The binder covered a largely helical surface of a carboxymuconolactone decarboxylase family protein from Rhodobacterales. A short loop of methionine, proline and glycine lay at the centre of this surface, with small hydrophobic side chains beside it and many charged ones around the rim. The structures and the effects on binding described here were all computed, and none was measured.

Target sequence: MSPAYADNLGRGRDVSERVMPGLEAALAARYDAWLPGFSEWQIGTVYGGVYGRDGADLKTRQIATVAALAVLGDAVRPQMKIHVKAALDLGISPREICEIVMQMALYGGFPAAINALNATLEVFEAEGLEP

Starting binder sequence: GKLEKLEEKLEELYQDYIDMLKVFSEAFVKGKKFVPYYVQSVAESTDESDDELEKTRKDTYKAVPKTFKRNLKDAYDNYVDSVEEAIEDYLNS

This is the structural model for those sequences.
Amino acid sequence: MSPAYADNLGRGRDVSERVMPGLEAALAARYDAWLPGFSEWQIGTVYGGVYGRDGADLKTRQIATVAALAVLGDAVRPQMKIHVKAALDLGISPREICEIVMQMALYGGFPAAINALNATLEVFEAEGLEP
Amino acid sequence: GKLEKLEEKLEELYQDYIDMLKVFSEAFVKGKKFVPYYVQSVAESTDESDDELEKTRKDTYKAVPKTFKRNLKDAYDNYVDSVEEAIEDYLNS
């Protein structure tokens, strides 16, 4: 058993603060007044109930997430950028991120993959990264 | 023996607690660096004005320390409860 809490919320807080530090705070600040409990439910469900499972490590899960978002296209550009940032912070290299995003052209088409690459490069620029 | 197993468990619980403190301390620092990405998500998803986006930025930024404080308290409480449970298990073994 992880020293993180046994329930989904406790595990979700441990995991989300490793992957997307401050996410609960951002969700709470924007949504909880209109939808009480939303930030906790989101953290517990996504990061506790799915990402916190020990069947795949967090790097693998973030790669899979980036790939899925690349296929979904430009409508999810904000989520794409946030998850590219999370992938970088987990130690996934910029080159590997680009390779995975480009690979998704096979499944979502080149326009979607190029849009996802452009979103990815915006994150690299914001982080001061160079080739 | 029984005592050696308790000592190993207590050391494990302590290290787990220290690891949690490290996670939340890093998250406090890094969470502030994520704020621009959260605000950008709002900006790209909505028609909100510059004033509304600034409010989002301020609200998000103020919530990071509050979440950190709660997470630290929860980690400490969980550690104490786990130590008490380990000691009770030893006494009942």

The binder presented two helices. From the first, F34 and Y38 gripped the target's loop, M20 to G22, while the second ran past target A25 and A26 toward R13. Each trial added mutations to the parent, the best binder up to that point, and was compared with it.

In trial 1, V23L+F24Y+R57K was expected to reduce affinity. The binder's L23 and Y24 met the same target residues as their predecessors, R18 and E17 respectively, and position 57 stayed out of the interface. Farther away, binder Y38 lost its hydrogen bonds to the backbone of target M20 and P21. The binder may have shifted, but no single mutation could be blamed.

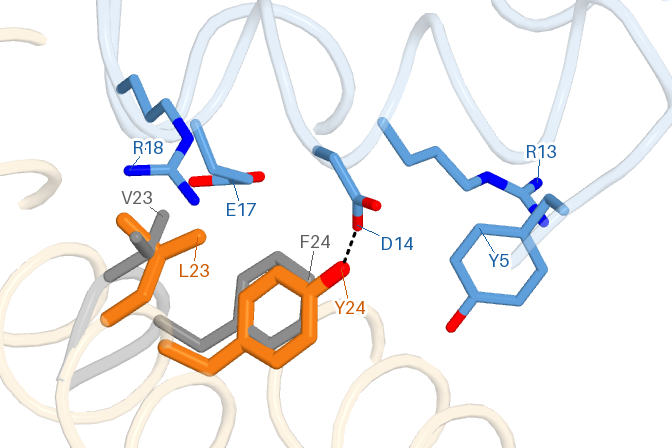
F24Y and V23L near target D14, E17 and R18, with old side chains in gray, new ones in orange and target residues in blue. Dashes in these pictures mark polar contacts in a single prediction; the discussion ignores those that don't recur across predictions.

Trial 2, F34L+Y38E+D59N, was expected to reduce affinity sharply, and the complex could no longer be modelled reliably. In the parent, F34 had rested against target M20, P21, K85 and A86, while Y38 hydrogen-bonded to the loop's backbone and touched L23, A26 and I82. Binder D59 had been peripheral. Removing both rings and putting a charge in this hydrophobic patch probably dismantled the core of the interface.

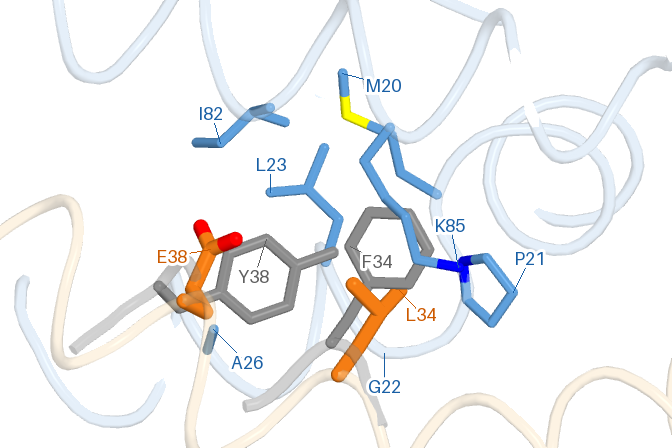
Y38E and F34L beside target M20, P21, L23, I82 and K85.

A large reduction in affinity was also expected from T60E+A63I in trial 3, again without a trustworthy placement of the binder. Its T60 and A63 had sat against target A26 and A25. Small side chains let helices approach closely, so a charged glutamate and a bulky isoleucine may not have fitted.

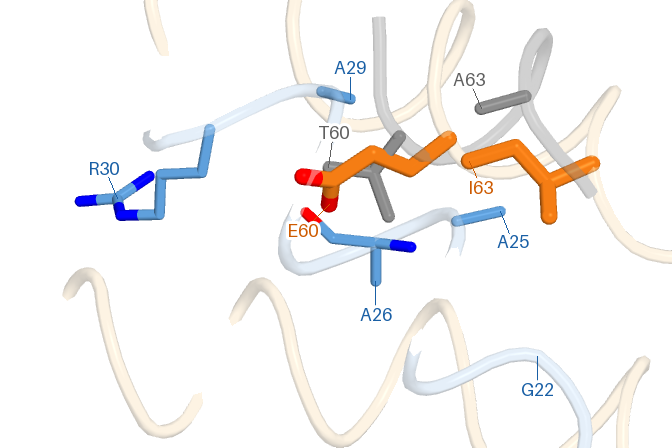
T60E and A63I opposite target A25, A26 and A29.

Trial 4 introduced K30V+S41Q, which was expected to reduce affinity greatly. Binder V30 kept the contact with target P21, and Q41 reached P78, K81 and I82, hydrogen-bonding to K81, where serine had made little contact. However, binder F34 lost touch with target P21 and A86. Gains at the edge may have come at the expense of the centre.

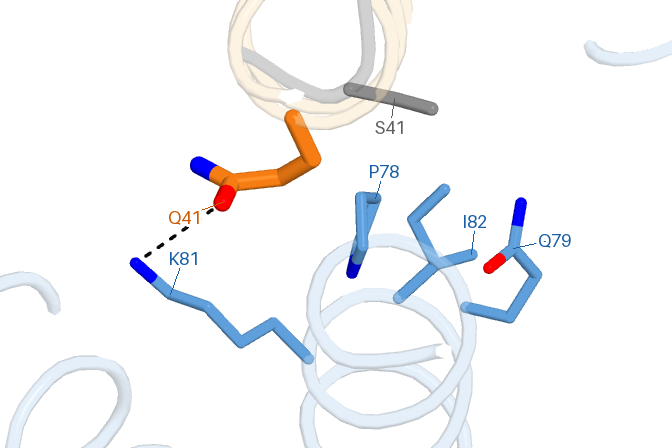
S41Q among target P78, Q79, K81 and I82.

With R70N+N78S in trial 5, affinity was expected to fall. Binder R70 had formed a salt bridge with target E24, although it also lay against the like-charged R13, and N78 had touched target Y5. Neither shorter replacement kept a stable contact, which suggested that this end of the second helix needed reach.

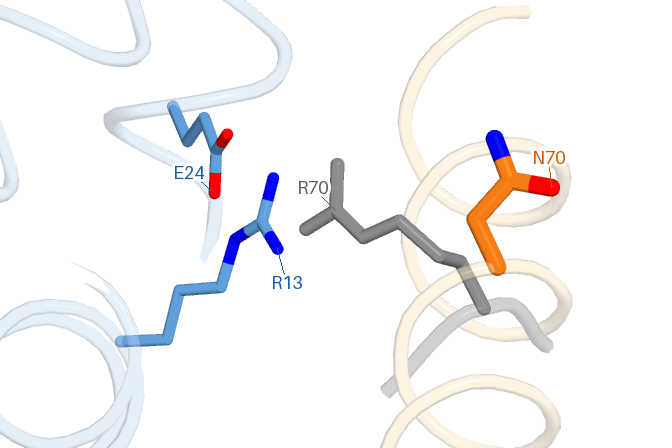
R70N near target R13 and E24.

V23F+V64L+N71Y, in trial 6, was expected to enhance affinity. Valine at binder position 23 had reached only target R18, whereas phenylalanine covered D14 and E17 too. Y71 replaced a marginal asparagine, lying along target R13, E17 and E24 and hydrogen-bonding to both glutamates, and L64 met target A25. Charged side chains have nonpolar stems on which rings can rest, a plausible source of the gain. All three mutations entered the parent.

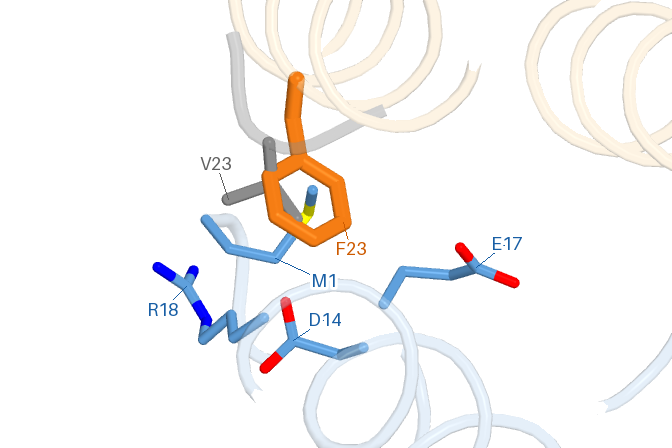
V23F beside target D14, E17 and R18.

Trial 7 tested M20Q+F23W+E44L and was expected to reduce affinity severely. The binder's position 20 lost its contact with target M1, and W23 touched only E17, giving up D14 and R18 despite its larger ring. Binder L44 met target P78 but could not replace the glutamate's salt bridges to R77 and K81. Each site lost something, so the damage may have been shared.

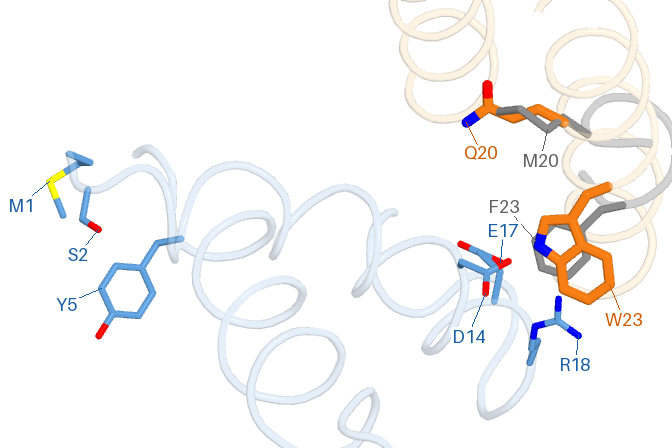
F23W and M20Q near target M1, D14, E17 and R18.

In trial 8, E44T+T60A was expected to lower affinity. Binder T44 also traded the salt bridges to target R77 and K81 for a contact with P78, and A60 no longer reached target A26. Removing the glutamate ended its proximity to the like-charged target E122, but any relief apparently failed to offset these losses.

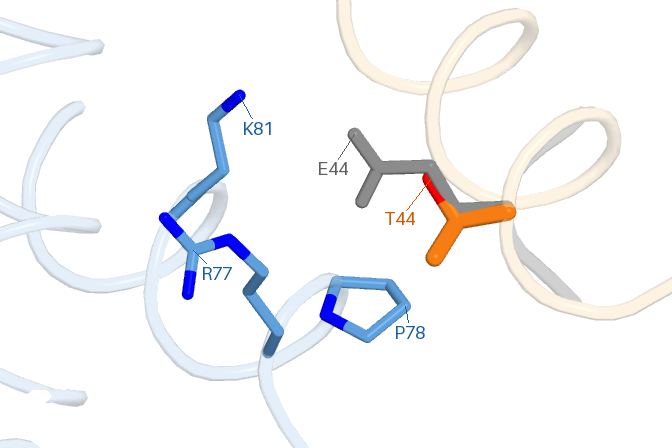
E44T near target R77, P78 and K81.

D19E+F23I was expected to reduce affinity heavily in trial 9. Binder position 19 had no lasting target contact with either acid. I23 kept only target R18, as the original valine had, and binder E44 lost its salt bridge to R77. A branched side chain seemed a poor substitute for a flat ring across target D14 and E17.

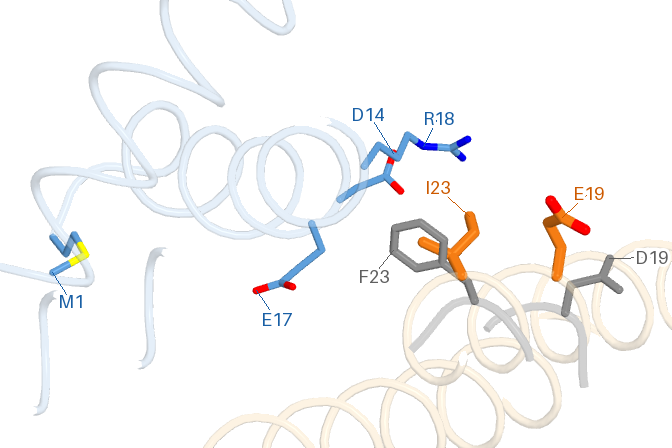
F23I and D19E, shown with target D14, E17 and R18.

Trial 10 brought G31S+E48Y, expected to enhance affinity. Binder S31 settled against target P21, which glycine had only grazed. In the binder's loop, Y48 replaced a salt bridge to target R30 with a hydrogen bond and side-chain packing. Tyrosine can offer arginine both a polar partner and a broad surface, which may be worth more than an exposed ion pair. Both mutations were carried forward.

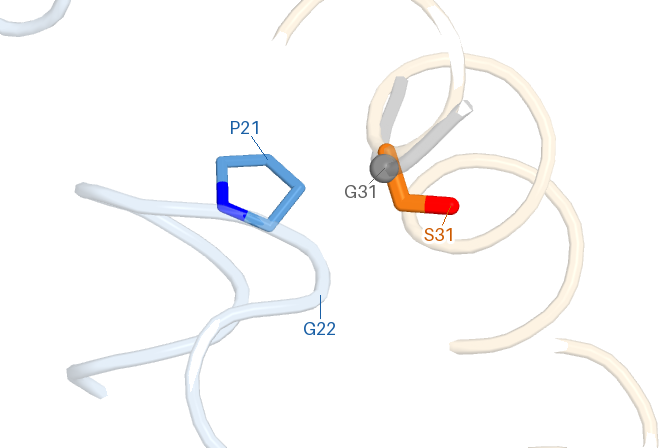
G31S next to target P21 and G22.

For D19E+V42I in trial 11, affinity was expected to stay about the same, and the parent was retained. Binder E19 remained away from the target, and I42 leaned on target R30 just as valine had. The apparent tolerance of D19E pointed to F23I as the likelier cause of the loss in trial 9.

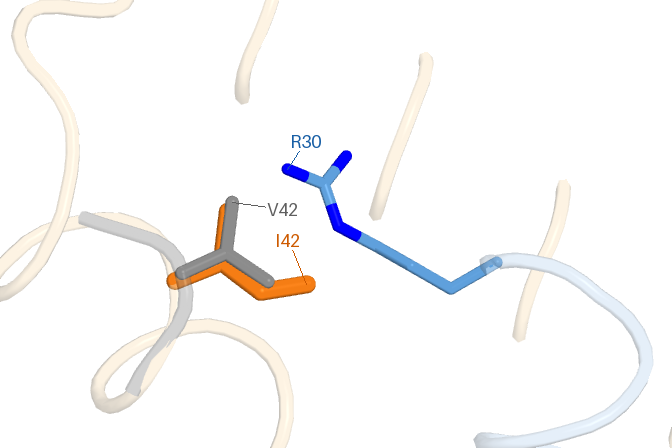
V42I against target R30.

Trial 12, F23D+Y71R, was expected to reduce affinity drastically and yielded no dependable model of the complex. It removed both rings that had lain over target E17, along with the tyrosine's hydrogen bonds. In the parent's arrangement, binder D23 would have faced the acidic target D14 and E17, and R71 would have neighboured target R13, so repulsion may have compounded the lost packing.

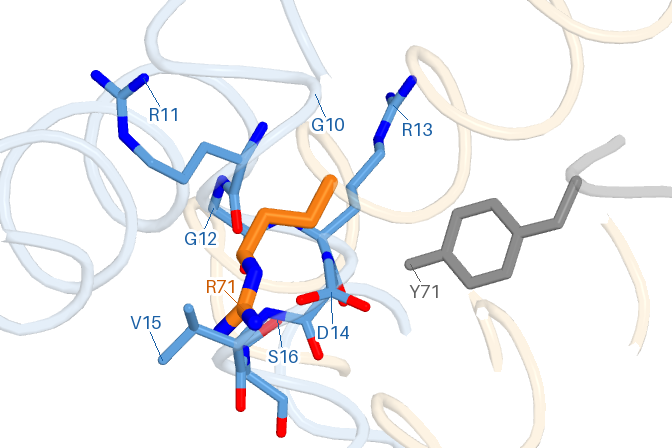
Y71R laid onto the parent's pose, near target residues G10 to S16, including R13 and D14.

A steep reduction in affinity was expected for D19M+F34W+Y38T in trial 13. Binder M19 made no steady contact, while W34 spread farther than phenylalanine, adding target V19, I82 and A86 but losing D89. Binder T38 still touched target L23 and A26, yet lost G22 and the hydrogen bonds to the backbone. Losing that large ring seemed the likeliest cause, although binder E44 also lost its salt bridge to target K81.

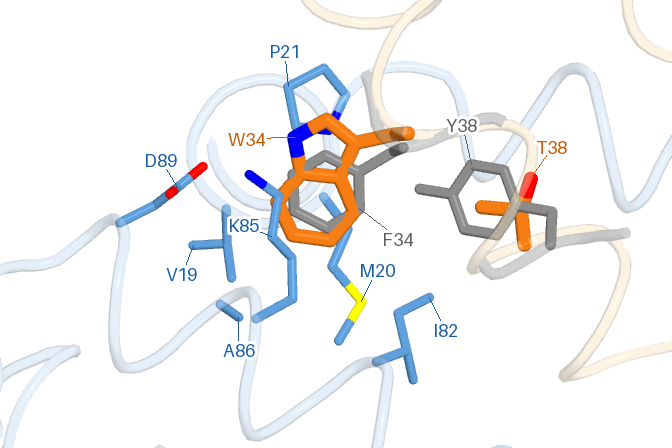
F34W and Y38T with target V19, M20, P21, I82, K85 and A86.

In trial 14, F34W+S41E was expected to enhance affinity. Binder W34 kept target M20, P21 and K85, added A86 and hydrogen-bonded to D89, which phenylalanine, lacking an indole NH, could not do. E41 lay against target P78 and I82 and hydrogen-bonded to Q79, where serine had scarcely reached. With binder Y38 intact, tryptophan was evidently acceptable, strengthening the suspicion against Y38T. This pair joined the parent.

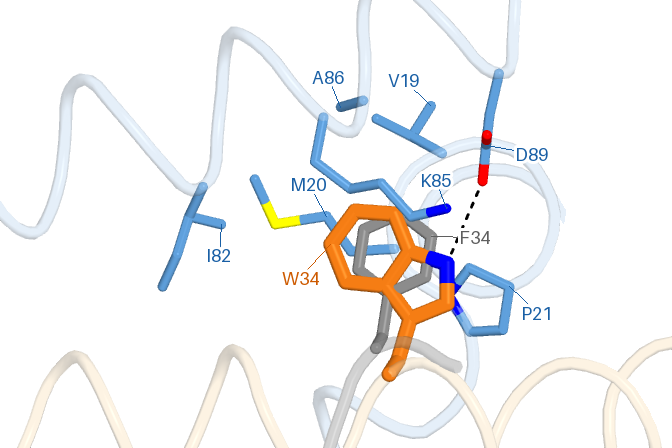
F34W among target M20, P21, K85, A86 and D89.

Trial 15 combined S45Y+F68H+Y71W and was expected to reduce affinity greatly. Binder Y45 gained contacts with target P78 and Q79, and hydrogen bonds to Q79 and the backbone of A75. But H68 lost the phenylalanine's hold on target E17 and G22, and W71 kept its neighbours without the tyrosine's hydrogen bonds to E17 and E24. The losses along the second helix probably outweighed the new contacts.

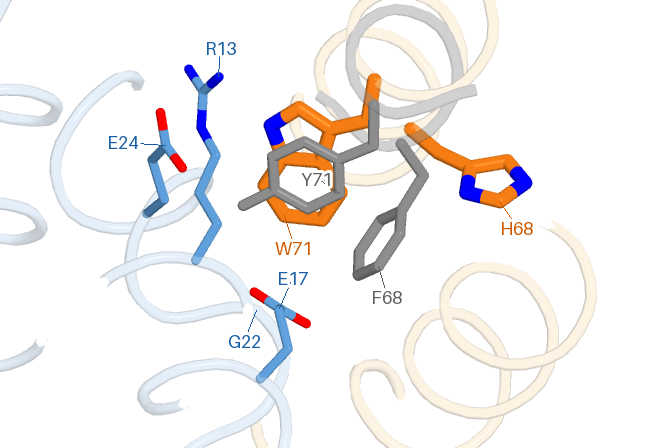
Y71W and F68H near target R13, E17, G22 and E24.

F23Y+W34F, in trial 16, was expected to cause a large reduction in affinity. Binder Y23 kept the phenylalanine's contacts and added hydrogen bonds to the backbone of target D14 and R18. F34 retained the tryptophan's neighbours but lost the hydrogen bond to target D89, while binder Y38 and F68 slipped from target P21 and G22, respectively. These modest changes did not fully explain so large a drop.

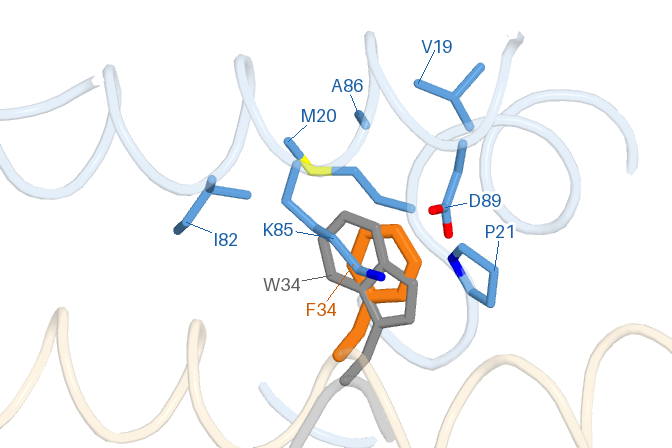
W34F with target M20, P21, K85, A86 and D89.

Affinity was expected to decline with F23Y+R70H in trial 17. Binder Y23 again hydrogen-bonded to the target's backbone, but now rested only against D14. H70 gave up the arginine's salt bridges to target E24 and E40 and merely brushed R13. Both variants containing Y23 thus fared worse despite the added hydrogen bonds, though neither isolated its effect.

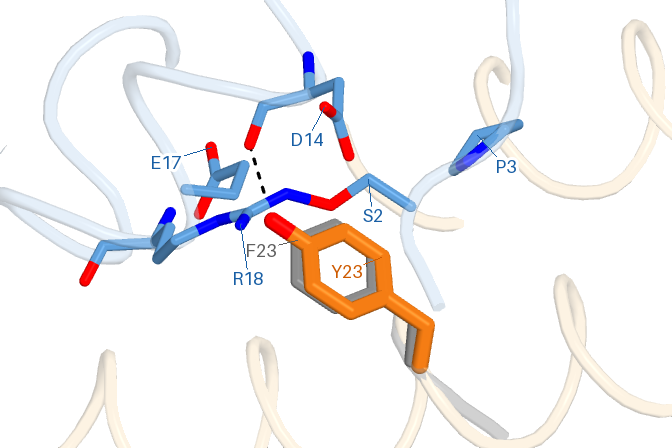
F23Y beside target D14, E17 and R18.

In trial 18, S31G+Y38F was expected to leave affinity essentially unchanged, and the parent stood. Binder G31 largely withdrew from target P21. F38 lost the hydrogen bonds to the target's backbone but kept the packing from P21 to L23 and at A26, adding M20 and I82. The ring therefore seemed to matter more than its hydroxyl, and Y48 looked the likelier source of the gain in trial 10.

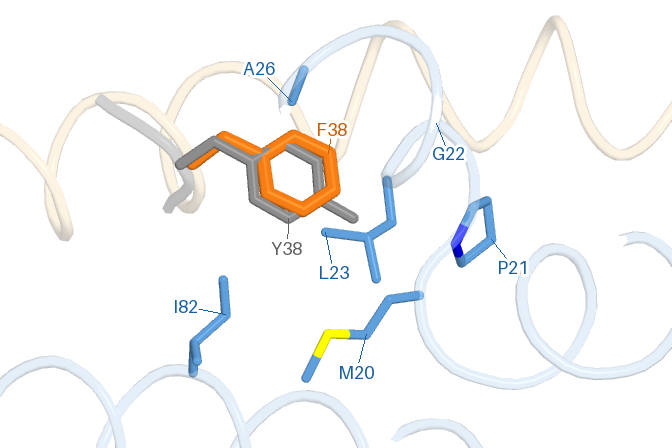
Y38F among target M20, P21, G22, L23, A26 and I82.

The best design was the one from trial 14, carrying V23F+S41E+F34W+G31S+E48Y+V64L+N71Y. Its interface was modelled with confidence, and it was expected to have far higher affinity than the starting binder.

Final binder sequence: GKLEKLEEKLEELYQDYIDMLKFFSEAFVKSKKWVPYYVQEVAESTDYSDDELEKTRKDTYKALPKTFKRYLKDAYDNYVDSVEEAIEDYLNS

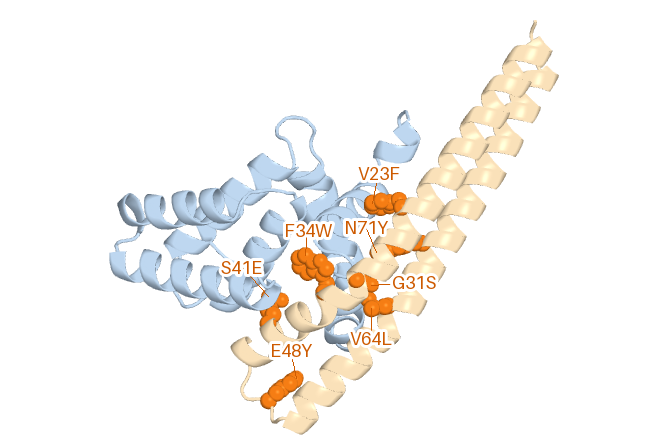
The whole final complex, with the target in pale blue, the binder in pale orange and the side chains that differ from the start as orange spheres.

Taken together, the predictions favored an aromatic core around the target's M20 to G22 loop: tryptophan at binder position 34, within hydrogen-bonding reach of target D89, and tyrosine or phenylalanine at 38. They favored more rings over the charged stretch around target E17, with phenylalanine at binder positions 23 and 68 and tyrosine at 71. At the rim, they favored binder Y48 against target R30, E41 beside Q79, E44 paired with K81, and R70 reaching E24 and E40. Opposite target A25 and A26, the binder's small A63 and T60 were best left alone.

The predictions disfavored small or charged replacements for the rings, added bulk facing the target's alanines, and loss of the salt bridges at binder positions 44 and 70. Extra hydrogen bonds did not rescue variants that gave up established contacts. Because every trial changed several residues, these preferences were inferences about combinations more than verdicts on single side chains.